The target is a Sphaerisporangium protein of peptidase inhibitor family I36, possibly a single domain of it: MVLSAASLAVSTGVLGMGTAHAAYSECNSSPQRLCLWDGSNGTGAKYEYGGDWSGCVNVVSTWNDRISSAYNRMSIPVTLYQHANCSGGISYFRQGISGNVGGGIGNKVTSIWFGY

The starting binder is a nanobody, numbered sequentially rather than by an antibody scheme: QVQLVESGGGLVQAGGSLRLSCAASGFTISDYFMWWYRQAPGKEREWVAAINSDGSFTWYADSVKGRFTISRDNAKNTVYLQMNSLKPEDTAVYYCNVLEVDESGYATQYWGQGTQVTVSA

Predicted starting complex, target first:
């Protein structure tokens, strides 16, 4: 169950719990989705990709170069790309993986490949 | 060691066709998605097309949809890009790419040396 008010609770949950995984718990798996945050360790504002996604998707302009952490709760892997149209450096998130954006592209992600 | 070798590039007039090949060695492509990218002078490398491991799904950048076709022959360990209705804007070095993910979840991109495609007006 995901509530609109839960996004504010996600912001405070990390402060109150003392673990990074508390903020990641706000990424529901029903329906399957990819959750992205503009802070490290699942903190800050959140953006979600729910439903069926495949291929290359450019990040909306308001989230371009903001993504610092992710939790992939989809049944497919995703690859985060530094540049538009799935080019440049990468950070790979297999199914079920959460963590900070790697590959030196934290806060530089511009597109996402959905799939193997 | 992983190697990708592109071939089939050349000079062609606008409206013409070329077929690019990417021969892989050091791994078996049948387990991997394969990608084509291109890089025009003074521009960043951009994605062109992708194909999943058994060839049942393909993806294309908007700029090439309907003109380019990616395919694979897993028995020959080779990926192809058929390019039809070529435009001067398609002039670029074309690269084959594969993504290898280790057990720790680190992904490494492997690239070929590229093959030059030049489309004259």
């Amino acid at each position: 169950m995901v509530l609109s008010a839960a996004s504010l609770a996600v912001s405070t949950g990390v402060l109150g719990m003392g673990t990074a995984h508390a903020a990641y718990s706000e990424c529901n798996s029903s329906p399957q989705r990819l959750c992205l945050w503009d802070g490290s360790n699942g903190t800050g504002a959140k953006y979600e990709y729910g439903g069926d996604w495949s291929g290359c998707v450019n990040v909306v302009s308001t989230w371009n170069d903001r993504i610092s952490s992710a939790y992939n709760r989809m049944s497919i892997p995703v690859t985060l790309y530094q540049h538009a149209n799935c080019s440049g450096g990468i950070s790979y998130f297999r199914q079920g993986i959460s963590g900070n954006v790697g590959g030196g592209i934290g806060n530089k992600v511009t597109s996402i490949w959905f799939g193997y | 060691q992983v190697q990708l070798v592109e071939s089939g590039g050349g000079l062609v007039q606008a409206g013409g066709s070329l077929r690019l090949s990417c021969a892989a060695s050091g791994f078996t492509i049948s387990d991997y998605f394969m990608w084509w990218y291109r890089q025009a002078p003074g521009k960043e490398r951009e994605w062109v097309a992708a194909i999943n491991s058994d060839g049942s799904f393909t993806w294309y950048a908007d700029s090439v949809k309907g003109r380019f076709t990616i395919s694979r022959d897993n028995a020959k360990n080779t990926v192809y890009l058929q390019m039809n209705s070529l435009k001067p804007e398609d002039t670029a070095v074309y690269y084959c790419n594969v993504l290898e993910v280790d057990e720790s979840g680190y992904a490494t991109q492997y690239w070929g040396q590229g093959t030059q495609v030049t489309v004259s007006a």

The site combines strands bearing the target's I90, Y92 and W113 with neighbouring loops. Binder W35, W47, A50 and W59 gather around target W113, while binder F33 meets the target's last residue, Y116. CDR3 covers target I90 and Y92, and the framework's Y37 and R45 hydrogen-bond to the target loop at C86 and S87. All the complexes here are computed models, and every binding outcome is a prediction drawn from them.

The first variant is A107I, in CDR3, where the alanine rests against target Y92. It scores far below the starting design. No reliable pose emerges, possibly because a branched side chain cannot fit so close to the ring.

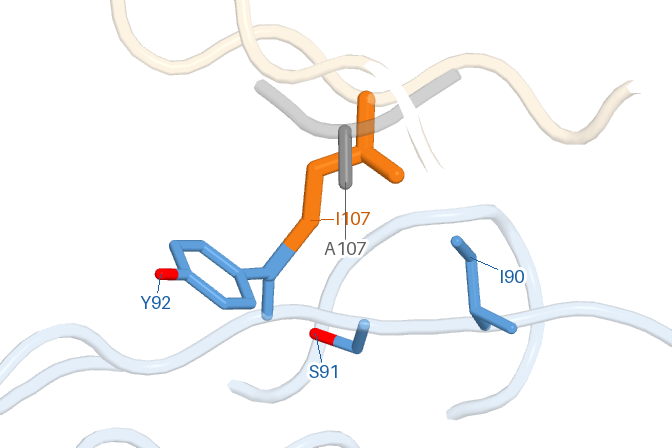
A107I beside target I90, S91 and Y92, with the old side chain gray, the new one orange and target residues blue. In every panel, a dashed line is a polar contact in that particular model; some don't hold up in repeat predictions, and the text doesn't count them.

Next, F33L in CDR1 comes with L99A, E103I and S104G in CDR3. F33 touches target Y116, L99 touches target I90 and Y92, and the other two graze target R94. Predicted binding is sharply reduced. The binder cannot be placed with confidence; lost hydrophobic surface is a plausible cause, though no single substitution can be blamed.

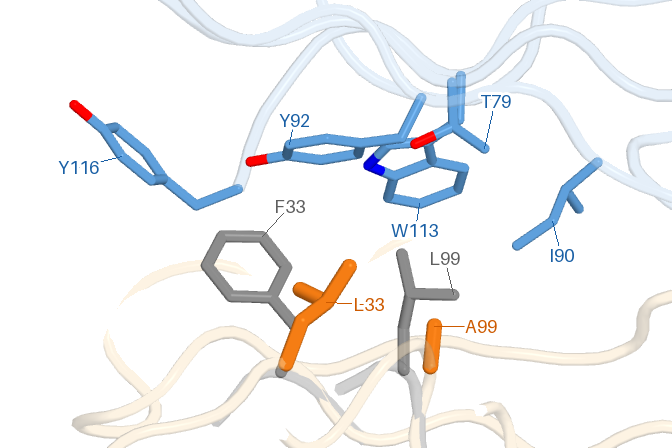
F33L and L99A laid onto the earlier pose, with target T79, I90, Y92, W113 and Y116.

W59K replaces a CDR2 tryptophan lying against target G55 and W113. Predicted affinity is lower. The model gives no dependable pose, but a flexible, charged lysine probably covers glycine backbone and an aromatic ring less well than a flat indole does.

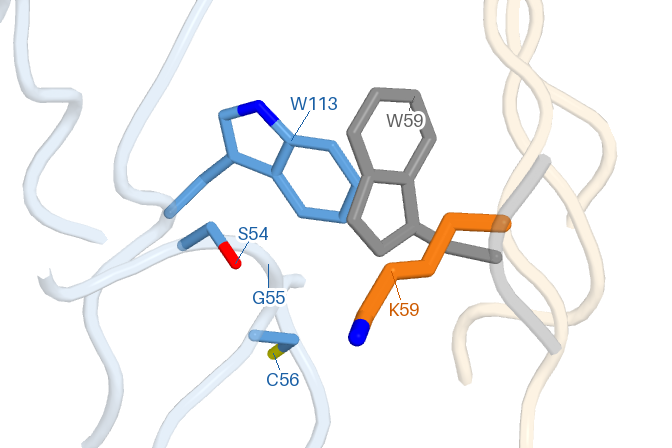
W59K with target S54, G55, C56 and W113.

L99M changes only the CDR3 leucine that contacts target I90 and Y92. The result is a predicted loss, with the binding mode uncertain. Methionine is also hydrophobic, so leucine's particular shape may matter here.

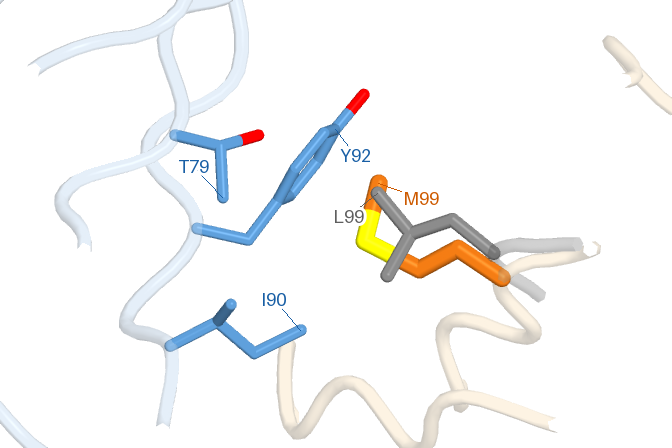
L99M near target T79, I90 and Y92.

F33W enlarges the CDR1 ring that sits against target Y116. Predicted binding is essentially unchanged, and the starting design remains the running best. The tryptophan reaches target W113 and G115 as well as Y116, so touching more of the target does not by itself bring a gain.

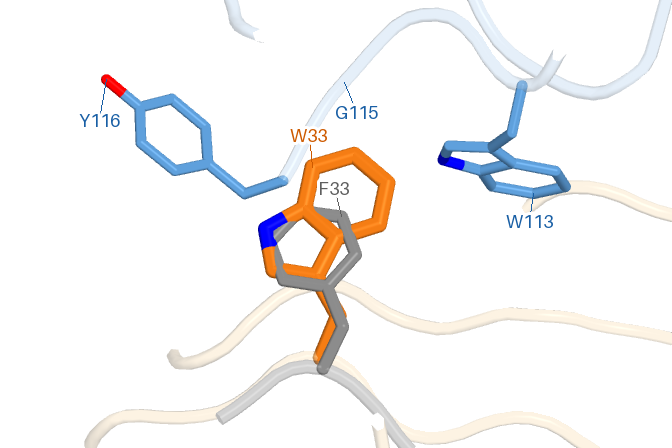
F33W with target W113, G115 and Y116.

V101A trims a CDR3 valine in contact with target Y92. This variant scores below the running best. It has no well-defined pose, and the likely cost is the loss of the methyl groups that meet the tyrosine ring.

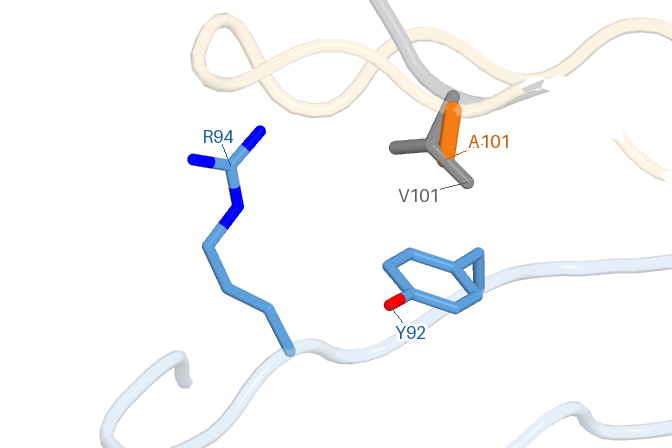
V101A laid onto the earlier pose, beside target Y92 and R94.

G105D puts an acid on CDR3, where glycine only brushes target Y92 and R94. Predicted binding is improved, and this becomes the running best. The aspartate lies against target R94 and forms a salt bridge with it, a pairing of opposite charges that probably explains the gain. Elsewhere, binder W59 picks up a hydrogen bond to target S54, and binder L99 loses its packing against target Y92.

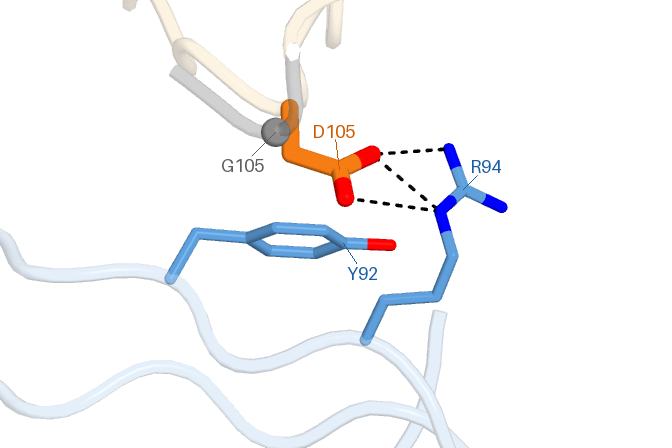
G105D with target Y92 and R94.

On that background, D31T, A50L, L99V and D105E span all three CDRs. D31 has no lasting contact, A50 sits against target W113, L99 now skims target T79 and I90, and D105 pairs with target R94. The predicted loss is large, and no trustworthy pose results. Leucine might crowd the target tryptophan, or the longer acid might misplace its charge, but the effects cannot be separated.

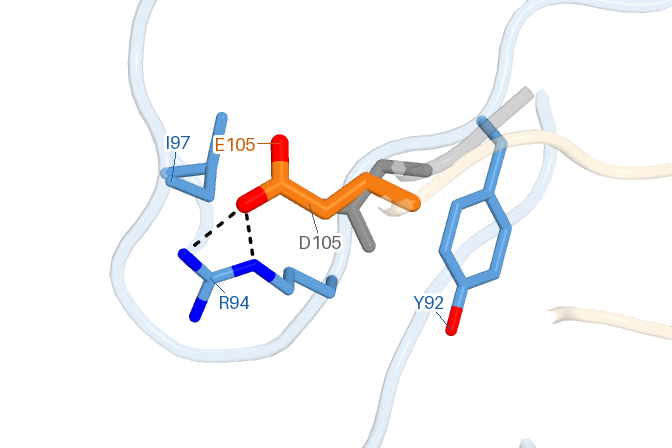
D105E near target Y92, R94 and I97.

F33Y adds a hydroxyl to the ring facing target Y116. Predicted affinity is higher, so Y33 joins D105 in the running best. The tyrosine leans on the same target residue with no new hydrogen bond to it, which leaves the gain unexplained by the contacts.

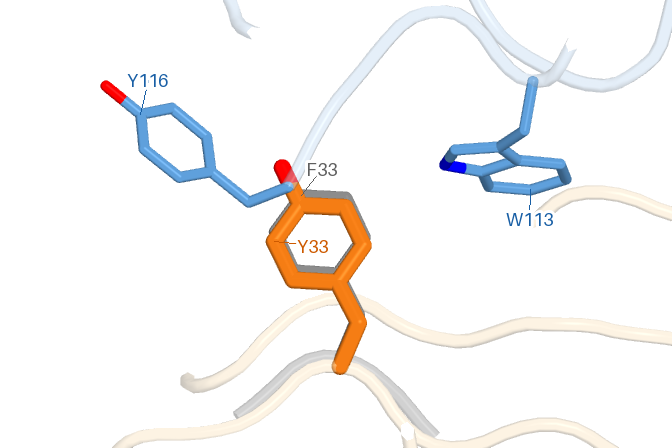
F33Y beside target W113 and Y116.

Y33R, V101A, D105G and Q109P arrive together. Y33 contacts target Y116, V101 and D105 contact target Y92, and D105 also pairs with target R94. Q109, in CDR3, touches target I90 and hydrogen-bonds to the backbone of target G88. The variant scores far below the running best and has no reliable pose. That fits the earlier single changes at 101 and 105, and proline also lacks glutamine's hydrogen-bonding amide.

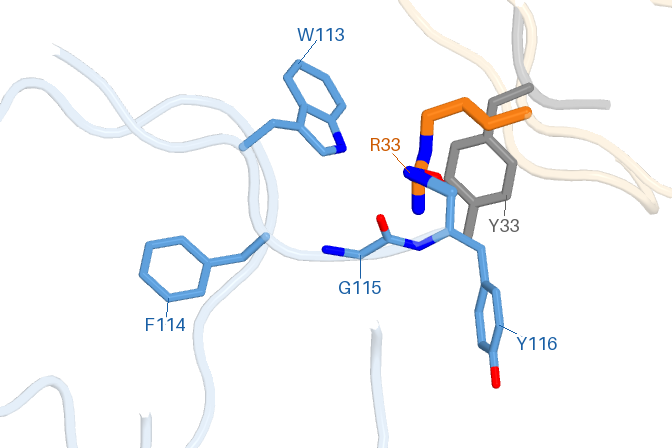
Y33R with target W113, F114, G115 and Y116.

D105H replaces the aspartate that touches target Y92 and makes the salt bridge to target R94. Predicted affinity is much lower. Histidine still lies against the arginine and even hydrogen-bonds to it, but the salt bridge is gone, suggesting that the negative charge is what counts.

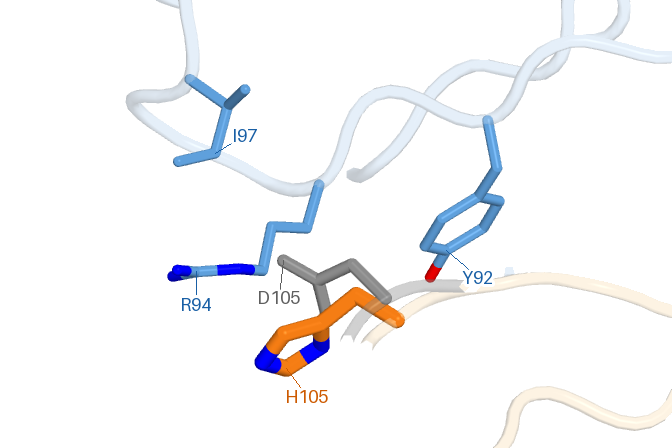
D105H beside target Y92, R94 and I97.

Y33H exchanges the tyrosine against target Y116 for a smaller, more polar ring. Predicted binding is reduced. The histidine keeps that packing and adds a hydrogen bond to the same residue's backbone, while binder L99 settles against target I90. These contacts do not account for the loss.

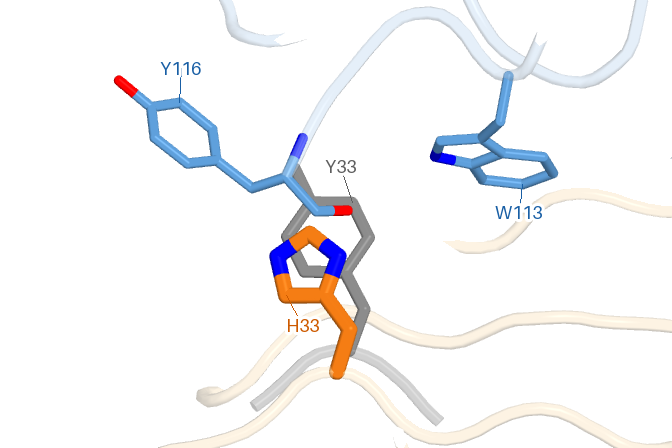
Y33H near target W113 and Y116.

W35L shrinks the CDR1 tryptophan that meets target W113. It scores below the running best. In this setting the leucine makes no persistent contact with the target, so the missing packing is the likely cost.

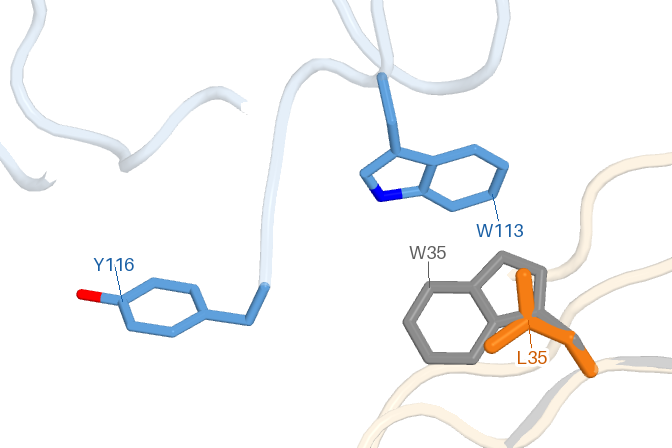
W35L with target W113 and Y116.

The next variant combines F57Y in CDR2 with E100M, D105G and T108P in CDR3. F57 and E100 have no stable target partner, D105 engages target Y92 and R94, and T108 grazes target I90. There is a large predicted loss. Y57, M100 and P108 hold no contact, and G105 only brushes the aspartate's former partners. The missing salt bridge probably contributes, though proline could also reshape the loop.

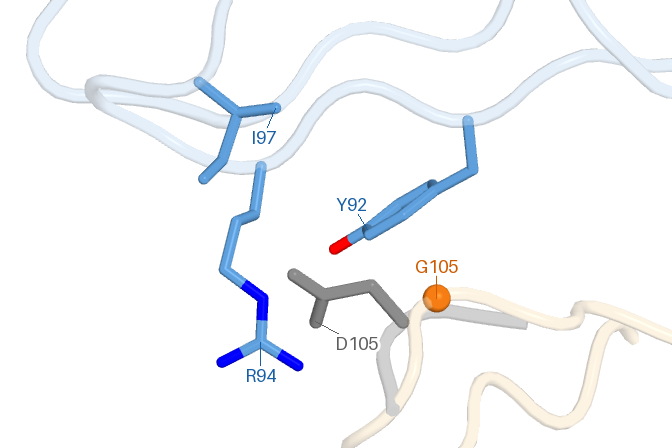
D105G with target Y92, R94 and I97.

V101F puts an aromatic ring in place of the valine against target Y92. Predicted binding is greatly reduced. Phenylalanine still meets that tyrosine, so the contacts alone offer no explanation. Since alanine also loses, the position seems to suit a side chain of about valine's size.

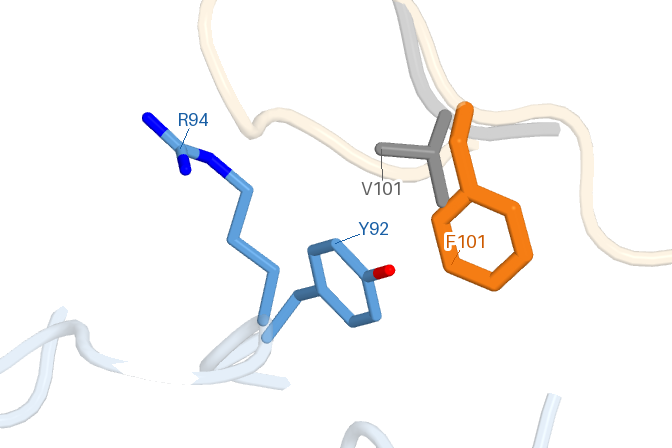
V101F beside target Y92 and R94.

Y33F, F57Y, E100I and D105G restore the starting residues opposite target Y116 and the target's Y92 and R94, and alter two positions without lasting contacts. Predicted affinity is far lower, and the pose is unresolved. Undoing two favorable substitutions is a likely reason, although the other two may add to it.

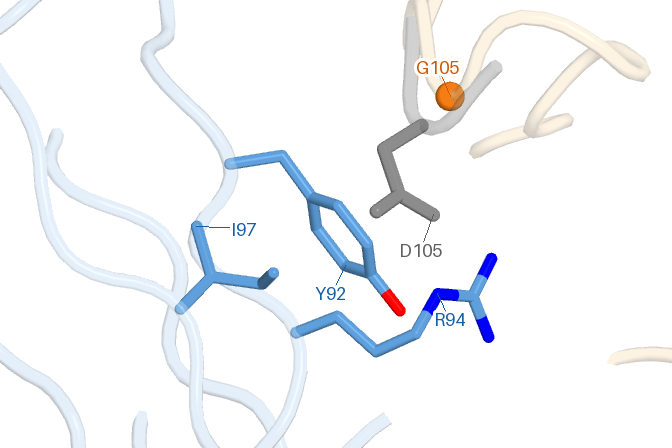
D105G near target Y92, R94 and I97.

Y33T and W35L in CDR1 are combined with S53D in CDR2 and E100R in CDR3. Y33 rests on target Y116 and W35 on target W113, while S53 and E100 make no regular contact. This variant scores above the running best and takes its place. T33 hydrogen-bonds to the backbone of target Y116, L35 now reaches target W113, and binder L99 gains packing against target T79. D53 and R100 still lack steady partners.

W35L alone is a predicted loss, so its context seems to matter. A smaller neighbour at 33 may let the leucine approach, or the charge changes may act indirectly, but none of the four can be credited individually.

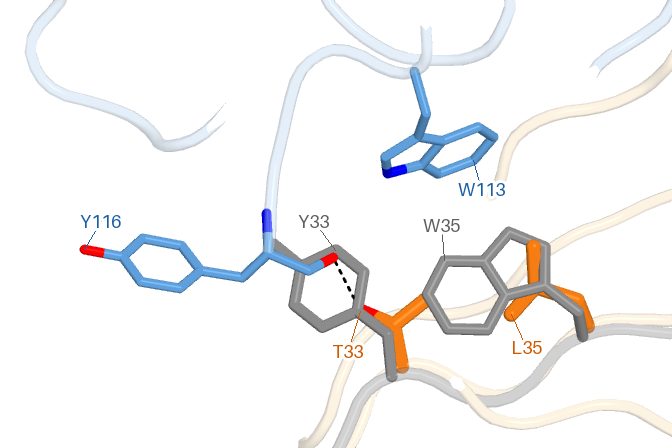
Y33T and W35L with target W113 and Y116.

From that design, A107F enlarges the CDR3 alanine that lies against target Y92. Predicted binding is strongly reduced. As with isoleucine, no convincing pose appears, which suggests there is room for little more than a methyl group.

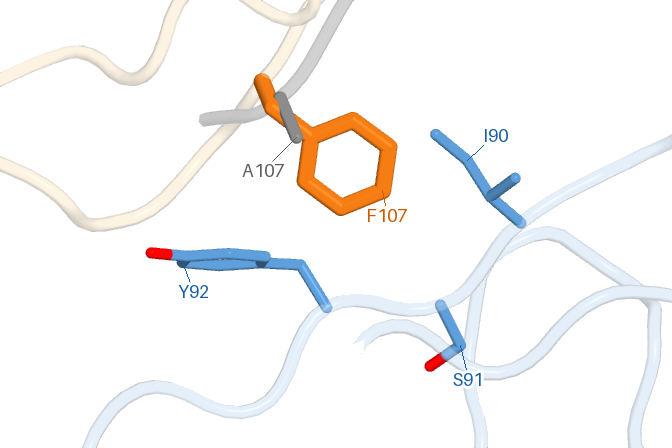
A107F beside target I90, S91 and Y92.

The best design overall carries F33T, W35L, S53D, E100R and G105D relative to the start: QVQLVESGGGLVQAGGSLRLSCAASGFTISDYTMLWYRQAPGKEREWVAAINDDGSFTWYADSVKGRFTISRDNAKNTVYLQMNSLKPEDTAVYYCNVLRVDESDYATQYWGQGTQVTVSA

It scores far above the starting nanobody, although confidence in its modelled interface is only moderate.

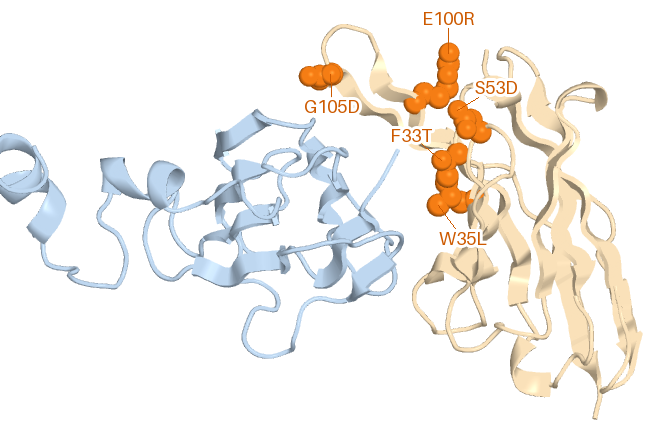
The final complex, with the target pale blue, the binder pale orange and side chains that differ from the start as orange spheres.

The predictions favor an aspartate at binder position 105, opposite target R94, and closely fitted aliphatic residues nearby: V101 and A107 against target Y92, and L99 by target T79. Around target W113 they favor keeping the broad ring of binder W59. Binder W47 and A50 also line that patch, while Y37, R45 and Q109 hydrogen-bond to the target loop from C86 to G88, though none of these five is tested alone.

Binder positions 33 and 35 are best considered together. Tyrosine with tryptophan does well, and threonine with leucine appears in the best design, alongside D53 and R100. The predictions argue against bulk at 107, shrinking or enlarging 101, methionine at 99, lysine at 59 and losing the negative charge at 105.